A surface rich in glutamate, with exposed tryptophan, methionine and aliphatic side chains among the charges, asks a binder to cover nonpolar patches without stranding carboxylates away from water. This site lies on the strands, a neighbouring helix and the C-terminal tail of small ribosomal subunit protein bS6 from Chloroflexota.

Target sequence: MRDYELMLILHPDVDSERMTVVLDRIRRVISNSGGDIIEEENWGKKRLAFKIANQTDANYHIVSISMDPSLSAELENSLNLLDDVIRHMLVRQEEVAV

Starting antibody Fv: VH: QVQLQQSGPELVRPGVSVKISCKGSGHLSKLDRMHWVRQSHVKSLEWIGVILILFGLKNYNQRFKGKATMTVDKSSSTAYLELARLTSEDSAIYYCSRLILGKDDIENYWGQGTTLTVSS VL: DIMLTQSPLSLPVSLGDQASISCRSSQGLLDSLGNYGLEWYLQKPGQSPKLLIYKASTRFSGVPDRFSGSGSGTDFILKISRVEAEDLGVYYCFQTLSTPRTFGGGTKLEIK

Predicted structure:
């Protein structure tokens, strides 16, 4: 198990119900291997530097997850299939030396 | 002992800028996130914003856009808050703060505060 | 912005009393994970705020069990079952659901 930060850039019309669908998809990929969602942070609408999917704004969410590293490709592929997810970035957290 | 160590008090005249530092030690030397908060006697606590280094993201309270600039120097484990065009209304104690959510636990750290006084 | 309204603004007590502090939000604080984005802090004179309660009802590590948080929707309460001298100070609620994150105006717990 490793800790990851997942940035989600979502369609600006995504509400809490549609966000729950995204979170459920993430859980489906990661939970059977002992993964879990630690926190979800709503960073709100932000202007994009350029249009993405014909949008000038997007909803930014930061999702903290714990998962088996072998699932990262499956997770990213699953996110690519969701119309509500315009873009994502998955970054593994580095271990901080004591 | 793990802590967030802030720079010392500042006494400045109106119109200048100031840069407040917040250095993380121990496992706080990984500065992937930092919140900034201020406290004045006129207003209570106000959230200024958060910087998230992993994604190059900053999220400011709209009231502080153009006033505050958050940056991080990872090599020195130091977060910075720069405040521009100071007025007496910016006189406050400024805090850095970090909340760390782990799988099984939560940690919360606050700097000791930096008192900023903008003389009239 | 989400407004948090605390009451009372000042709460004089005798040591050993029960104290209750209210925080009302201008909107619900339930997040997409089913948690409330509501925290309670205590600030003693000359000190930084210290976390007491997060997710509306979970005590932070090392916080005495005389502190309890409750509530749902828009109405949240911090209770202190038996006030001790070390509990005196200003209590703040803080919402983490949406940007900008916002604090309540504070409740000063003080001796009669």
């Amino acid at each position: 198990m490793r800790d990851y930060e997942l940035m989600l850039i979502l369609h600006p019309d995504v509400d809490s119900e549609r966000m729950t669908v995204v979170l459920d998809r993430i859980r489906r990929v990661i939970s059977n291997s002992g993964g879990d969602i630690i926190e979800e942070e709503n960073w709100g609408k932000k202007r994009l530097a350029f249009k993405i999917a014909n949008q000038t704004d997007a909803n930014y969410h930061i999702v903290s997850i714990s998962m088996d590293p072998s699932l990262s490709a499956e997770l990213e592929n699953s996110l690519n299939l969701l119309d509500d997810v315009i873009r994502h970035m998955l970054v593994r957290q580095e271990e901080v030396a004591v | 002992q793990v802590q967030l160590q802030q720079s010392g008090p500042e006494l400045v005249r109106p119109g200048v800028s100031v840069k407040i530092s917040c250095k993380g030690s121990g496992h706080l030397s990984k500065l992937d996130r930092m919140h900034w908060v201020r406290q004045s006697h006129v207003k209570s606590l106000e959230w200024i914003g958060v910087i998230l280094i992993l994604f190059g993201l900053k999220n400011y309270n709209q009231r502080f856009k153009g006033k505050a600039t958050m940056t991080v120097d990872k090599s020195s484990s130091t977060a910075y808050l720069e405040l521009a065009r100071l007025t007496s209304e910016d006189s406050a104690i400024y805090y850095c703060s970090r909340l760390i959510l782990g799988k099984d636990d939560i940690e919360n750290y606050w700097g000791q505060g930096t008192t900023l006084t903008v003389s009239s | 912005d989400i407004m948090l309204t605390q009451s009372p603004l000042s709460l004089p007590v005798s040591l050993g009393d029960q104290a209750s502090i209210s925080c009302r939000s201008s909107q619900g604080l339930l997040d997409s994970l089913g948690n409330y984005g509501l925290e309670w802090y205590l600030q003693k004179p000359g000190q930084s705020p210290k976390l007491l309660i997060y997710k509306a009802s979970t005590r932070f590590s090392g916080v005495p069990d005389r502190f309890s948080g409750s509530g749902s929707g828009t109405d949240f309460i911090l209770k202190i079952s038996r006030v001790e001298a070390e509990d005196l100070g200003v209590y703040y609620c803080f919402q983490t659901l949406s940007t900008p994150r916002t604090f309540g105006g504070g409740t000063k717990l003080e001796i009669k």

All structures and effects on binding are computed predictions, not measurements. Binder residues carry HC (heavy chain) or LC (light chain), unprefixed residues belong to the target, and numbering is sequential along each chain. Each variant is built on and compared with the template, the best design so far.

## Variant 1

The edits are HC K30T + HC V50W + LC T99H. HC K30 hydrogen-bonds to the E94 backbone and rests on V96, HC V50 lies against W43, and LC T99 grazes N42 and W43. Carrying these edits, the binder is predicted to attach far less firmly. No reliable binding arrangement emerges; crowding of W43 is one possible cause.

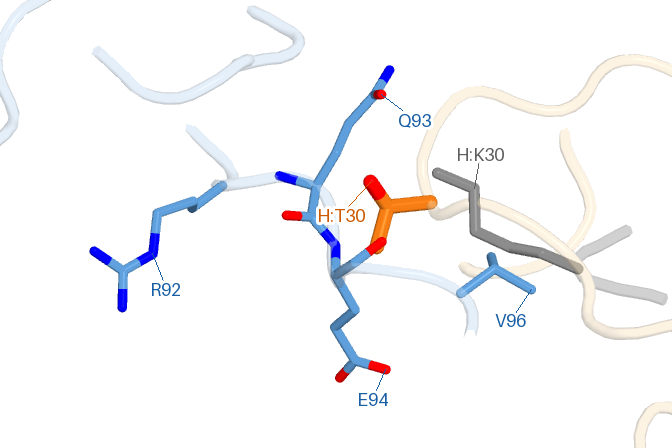
HC K30T is overlaid on the template's pose near Q93, E94 and V96, with the old side chain gray, the new one orange and target residues blue. In every panel, a dashed line is a polar contact in that particular model; the description keeps to bonds found in a majority of the models.

## Variant 2

LC S32P replaces a serine that only brushes S16, M19, T20, L23 and E40. Following this edit, the target is expected to be bound better, and the variant becomes the template. Proline settles against M19 and E40, probably supplying nonpolar surface while stiffening the loop beside the target's helix.

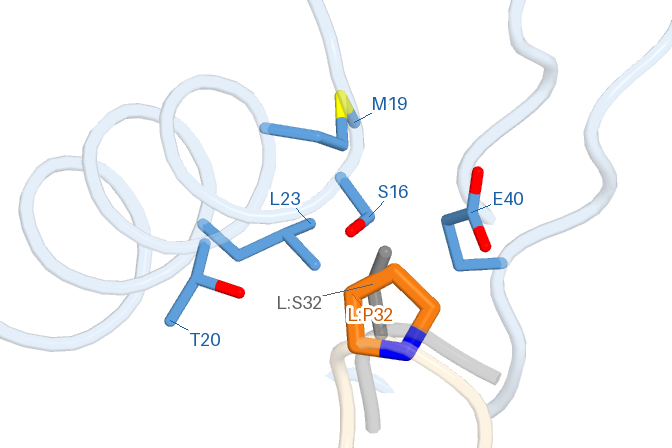
LC S32P is shown with S16, M19, T20, L23 and E40.

## Variant 3

HC L31F changes a leucine with no steady target contact. The predicted outcome for binding is essentially no change. Phenylalanine also finds no lasting partner, which likely explains the indifference, and the edit is dropped.

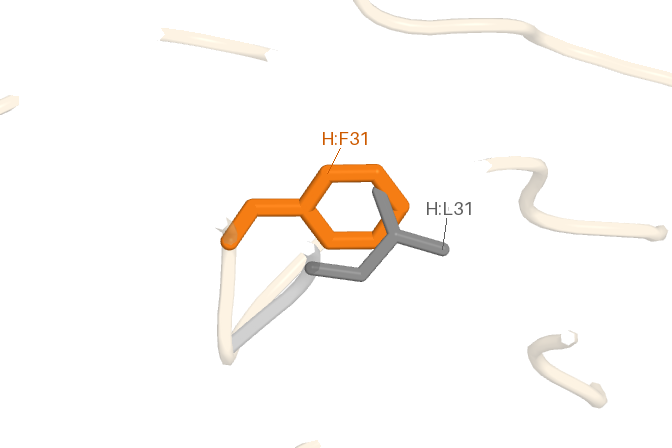
HC L31F is shown with no target residue near enough to draw.

## Variant 4

HC F55Y adds a hydroxyl to a ring nestled among E5, L6, M7, I62, M89 and V91. With it, the binder is predicted to attach less firmly. Tyrosine keeps only V91, and neighbouring leucines lose E5 and Y60, although HC R33 gains a hydrogen bond to S64. The hydroxyl may be hard to bury on a rigid ring in this largely nonpolar patch.

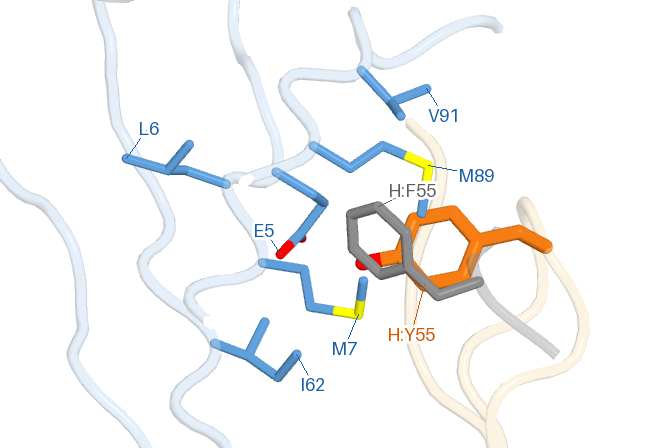
HC F55Y is shown with E5, L6, M7, I62, M89 and V91.

## Variant 5

HC R33G + HC L52M + HC F55Y alters that ring again, along with an arginine salt-bridged to E5 and E41 and a leucine against W43 and I62. The target is expected to be bound far worse than by the template. Glycine forms no bridges, methionine keeps only W43, and tyrosine meets M7 and M89. Lost charge pairing is a plausible cause, though not isolated.

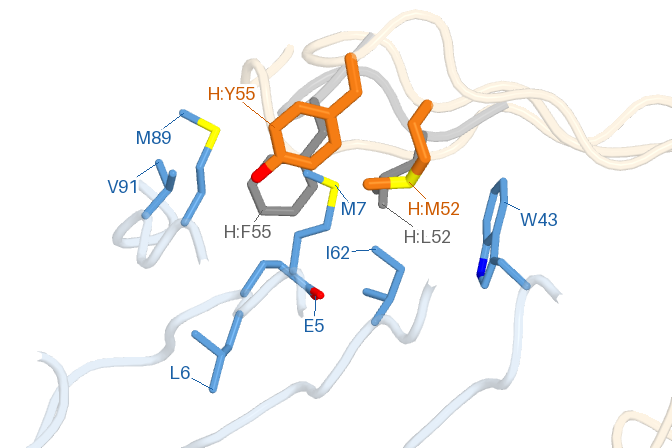
HC F55Y and HC L52M are shown with M7, W43, I62 and M89.

## Variant 6

LC R101L replaces another arginine salt-bridged to E41. The computed outcome is about the same binding, and the template stays. Leucine makes no steady contact, while HC L57 gains I62. This bridge seems dispensable, perhaps because HC R33 also pairs with E41.

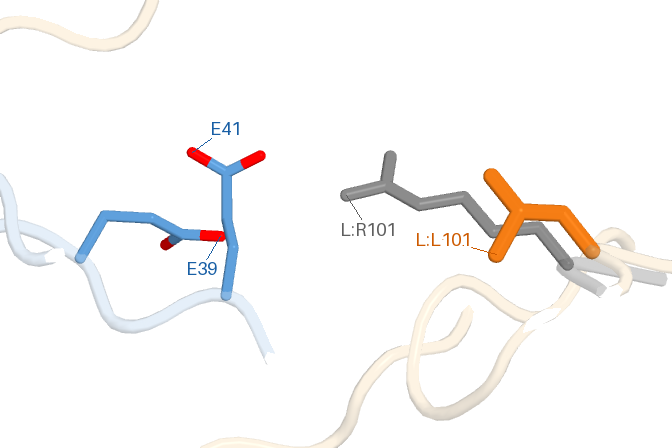
LC R101L is shown with E39 and E41.

## Variant 7

HC K30R + HC F55K + LC L33M replaces a lysine on V96, the phenylalanine in the nonpolar patch, and a leucine against L23, I37, E39 and E40. Carrying these edits, the binder is predicted to attach more firmly, and all three enter the template.

The arginine only skims Q93, the new lysine touches V91, and methionine keeps I37, E39 and E40. HC L31 now reaches D3, E5 and Q93, and HC D32 no longer sits close to the like-charged E5, although HC L57 loses M7 and Y60. Added positive charge and a shifted fit may outweigh the lost packing on this acidic face, but no single edit can be credited.

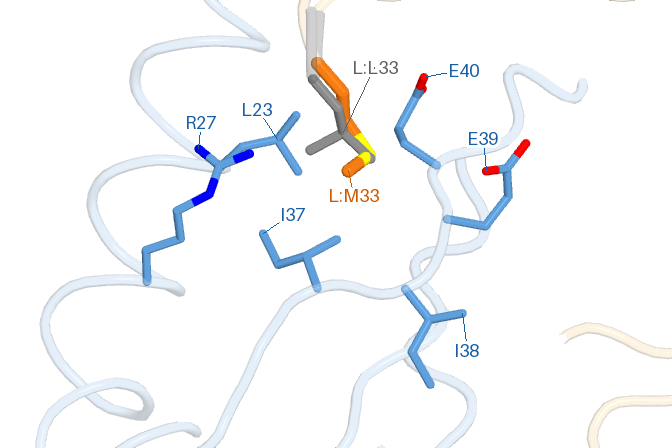
LC L33M is shown with L23, I37, E39 and E40.

## Variant 8

The edits are HC S29H + HC R33K + LC L97Y. HC S29 hydrogen-bonds to the backbone of E94 and E95, HC R33 engages E5, E41 and S64, and LC L97 grazes N42. Afterwards, the target is expected to be bound far worse. Histidine merely brushes E95, lysine bridges E39 and E41 but loses E5 and S64, and tyrosine stays marginal. Disturbing either HC polar anchor could be responsible.

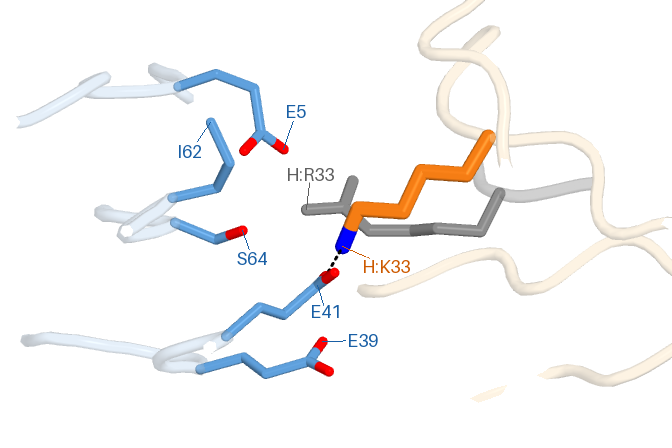
HC R33K is shown with E5, E39, E41 and S64.

## Variant 9

HC H27P + HC L52G + LC S98R changes a histidine skimming V96 and V98, a leucine resting on W43, and a serine just reaching N42. The predicted outcome is a large decline. The complex cannot be modelled with confidence, so lost packing on W43 and a loop distorted by proline remain conjectures.

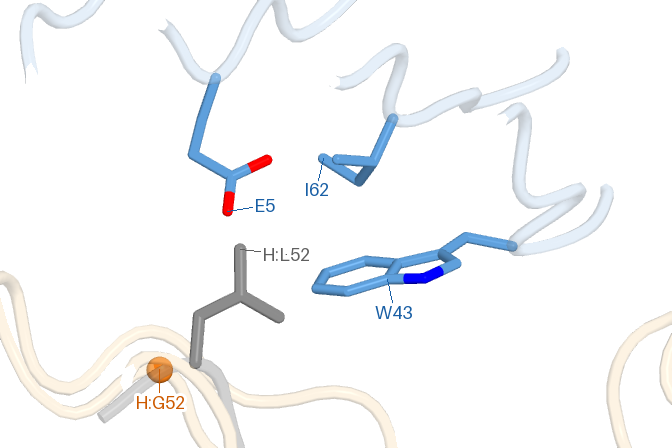
HC L52G is overlaid on the template's pose near E5, W43 and I62.

## Variant 10

The edits are HC L54F + HC K103P + LC P32S. HC L54 touches Q93, HC K103 grazes I38, and LC P32 lies against M19 and E40, its backbone hydrogen-bonded to T20. So edited, the binder is predicted to attach far less firmly. Phenylalanine adds E94, the new proline still grazes I38, and serine keeps M19 and T20 but loses E40. Undoing the favourable LC proline probably contributes, and the HC proline may strain its loop.

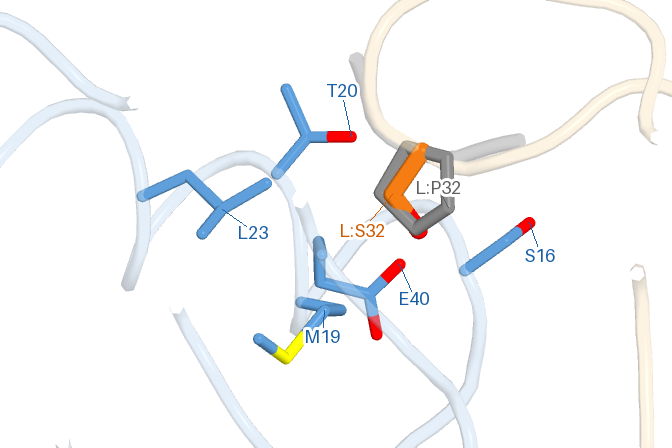
LC P32S is shown with M19, T20 and E40.

## Variant 11

HC L57M + LC D31G + LC M33E replaces a leucine on W43 and M89, an aspartate near the like-charged E40, and the methionine across I37, E39 and E40. Following these edits, the target is expected to be bound far worse. The new methionine trades M89 for M7, glycine brushes S16, and glutamate lies on L23 and bridges R27. Further salt bridges form elsewhere, but HC L31 loses D3, E5 and Q93. The new charge pairs apparently fail to repay the lost packing.

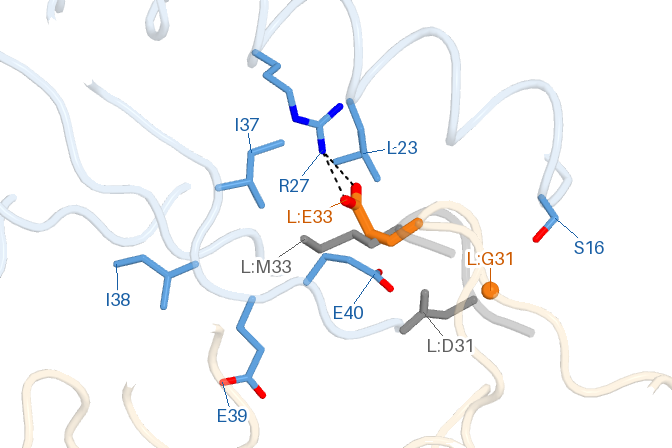
LC M33E and LC D31G are shown with S16, L23, R27, I37, E39 and E40.

## Variant 12

HC L57F + HC G102S + LC L30I changes the same leucine and two residues that barely reach I38 and S16, respectively. The computed outcome is no appreciable change, and the template is kept. Phenylalanine adds M7 and V91 to W43 and M89, serine stays marginal, and isoleucine has no steady partner. The larger ring seems tolerated, though its extra contacts bring no evident net gain.

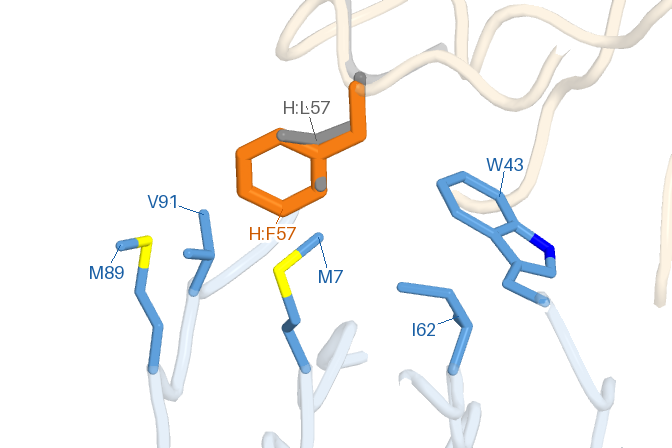
HC L57F is shown with M7, W43, M89 and V91.

## Variant 13

HC K55Y + HC K103F + LC P32V replaces the lysine on V91, the lysine grazing I38, and the proline at M19, T20 and E40. Carrying these edits, the binder is predicted to attach far less firmly. Tyrosine meets E5 and V91, phenylalanine rests on I38, and valine spreads over S16, M19, L23 and E40 without the T20 hydrogen bond. The broader packing does not explain the decline; losing two positive charges and proline's rigidity might.

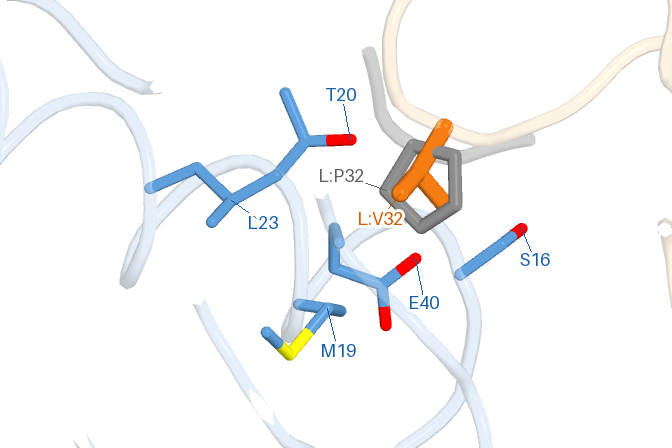
LC P32V is shown with S16, M19, T20, L23 and E40.

## Variant 14

HC S29Y replaces the serine tucked against E94 and E95 and bonded to their backbone. Following this edit, the target is expected to be bound far worse than by the template. No dependable placement is found. A bulky ring probably cannot fit where serine's short hydroxyl reaches the target's main chain.

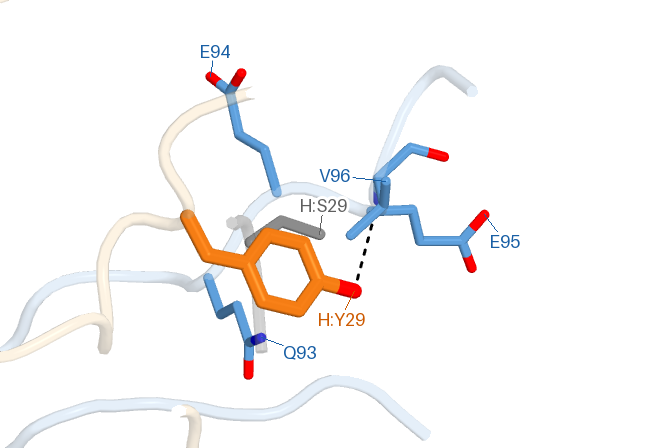
HC S29Y is shown with Q93, E94, E95 and V96.

## Variant 15

HC K58Y changes a lysine at the fringe of W43. Predicted binding is about the same, and the edit is not kept. Tyrosine is equally peripheral, suggesting a permissive position, and a new bridge from HC K103 to D36 brings no clear benefit.

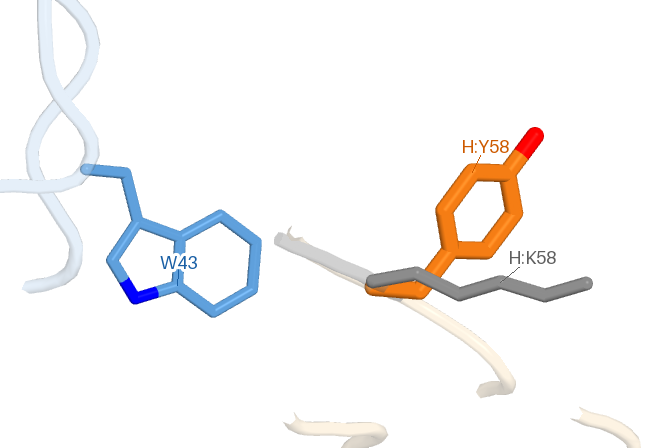
HC K58Y is shown with W43.

## Variant 16

HC R33K + HC L57M + LC T99R replaces the arginine holding E5, E41 and S64, the leucine on W43 and M89, and a threonine hydrogen-bonded to the N42 backbone. With these edits, the binder is predicted to attach far less firmly. Its placement is too uncertain to assign contacts. Lysine may not reproduce arginine's branched hydrogen bonding, and the new LC arginine may be too long for its site.

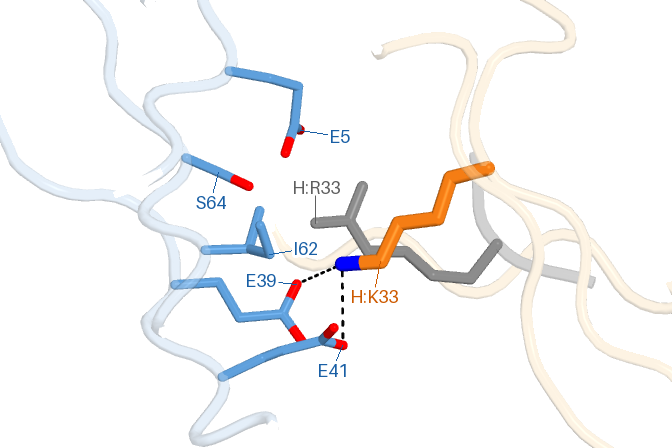
HC R33K is shown with E5, E39, E41 and S64.

## Variant 17

HC L52Y + LC L30F + LC K55R changes a leucine on W43 and two residues that skim S16 and E39, respectively. Afterwards, the target is expected to be bound far worse. Tyrosine touches E5, W43 and I62, neither new LC residue gains a hold, and HC L31 loses D3, E5 and Q93. The larger HC side chain may displace the neighbouring loop.

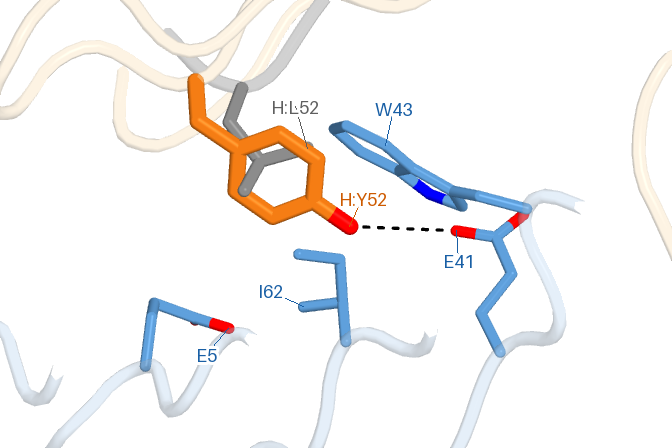
HC L52Y is shown with E5, E41, W43 and I62.

## What the target wants

The best design is variant 7, which carries HC K30R + HC F55K + LC S32P + LC L33M and is predicted to bind far better than the starting Fv.

Final sequence: VH: QVQLQQSGPELVRPGVSVKISCKGSGHLSRLDRMHWVRQSHVKSLEWIGVILILKGLKNYNQRFKGKATMTVDKSSSTAYLELARLTSEDSAIYYCSRLILGKDDIENYWGQGTTLTVSS VL: DIMLTQSPLSLPVSLGDQASISCRSSQGLLDPMGNYGLEWYLQKPGQSPKLLIYKASTRFSGVPDRFSGSGSGTDFILKISRVEAEDLGVYYCFQTLSTPRTFGGGTKLEIK

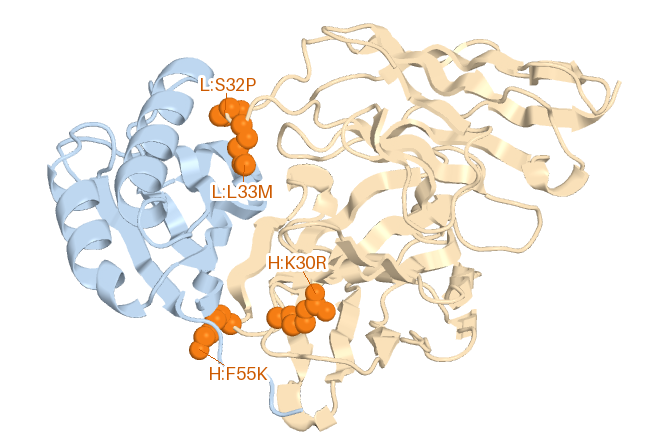
The final complex is shown with the target pale blue, the binder pale orange, and side chains that differ from the start as orange spheres.

The predictions favour a small hydrogen-bonding serine at HC 29, against the backbone of E94 and E95, and proline at LC 32, against M19 and E40. Single edits support both. They also favour arginine at HC 33 for E5, E41 and S64, and leucine at HC 52 for W43, although these are only ever replaced alongside other edits. HC V50, HC L57 and HC N59 complete the cover over W43, HC L31 reaches D3, E5 and Q93, and an uncharged chain at LC 33 spans I37, E39 and E40.

Lysine at HC 55 belongs to the preferred combination, but the positive charges at HC 58 and LC 101 each appear expendable. The predictions argue against bulk at HC 29, tyrosine at HC 55, and giving up established anchors for extra contacts or salt bridges elsewhere.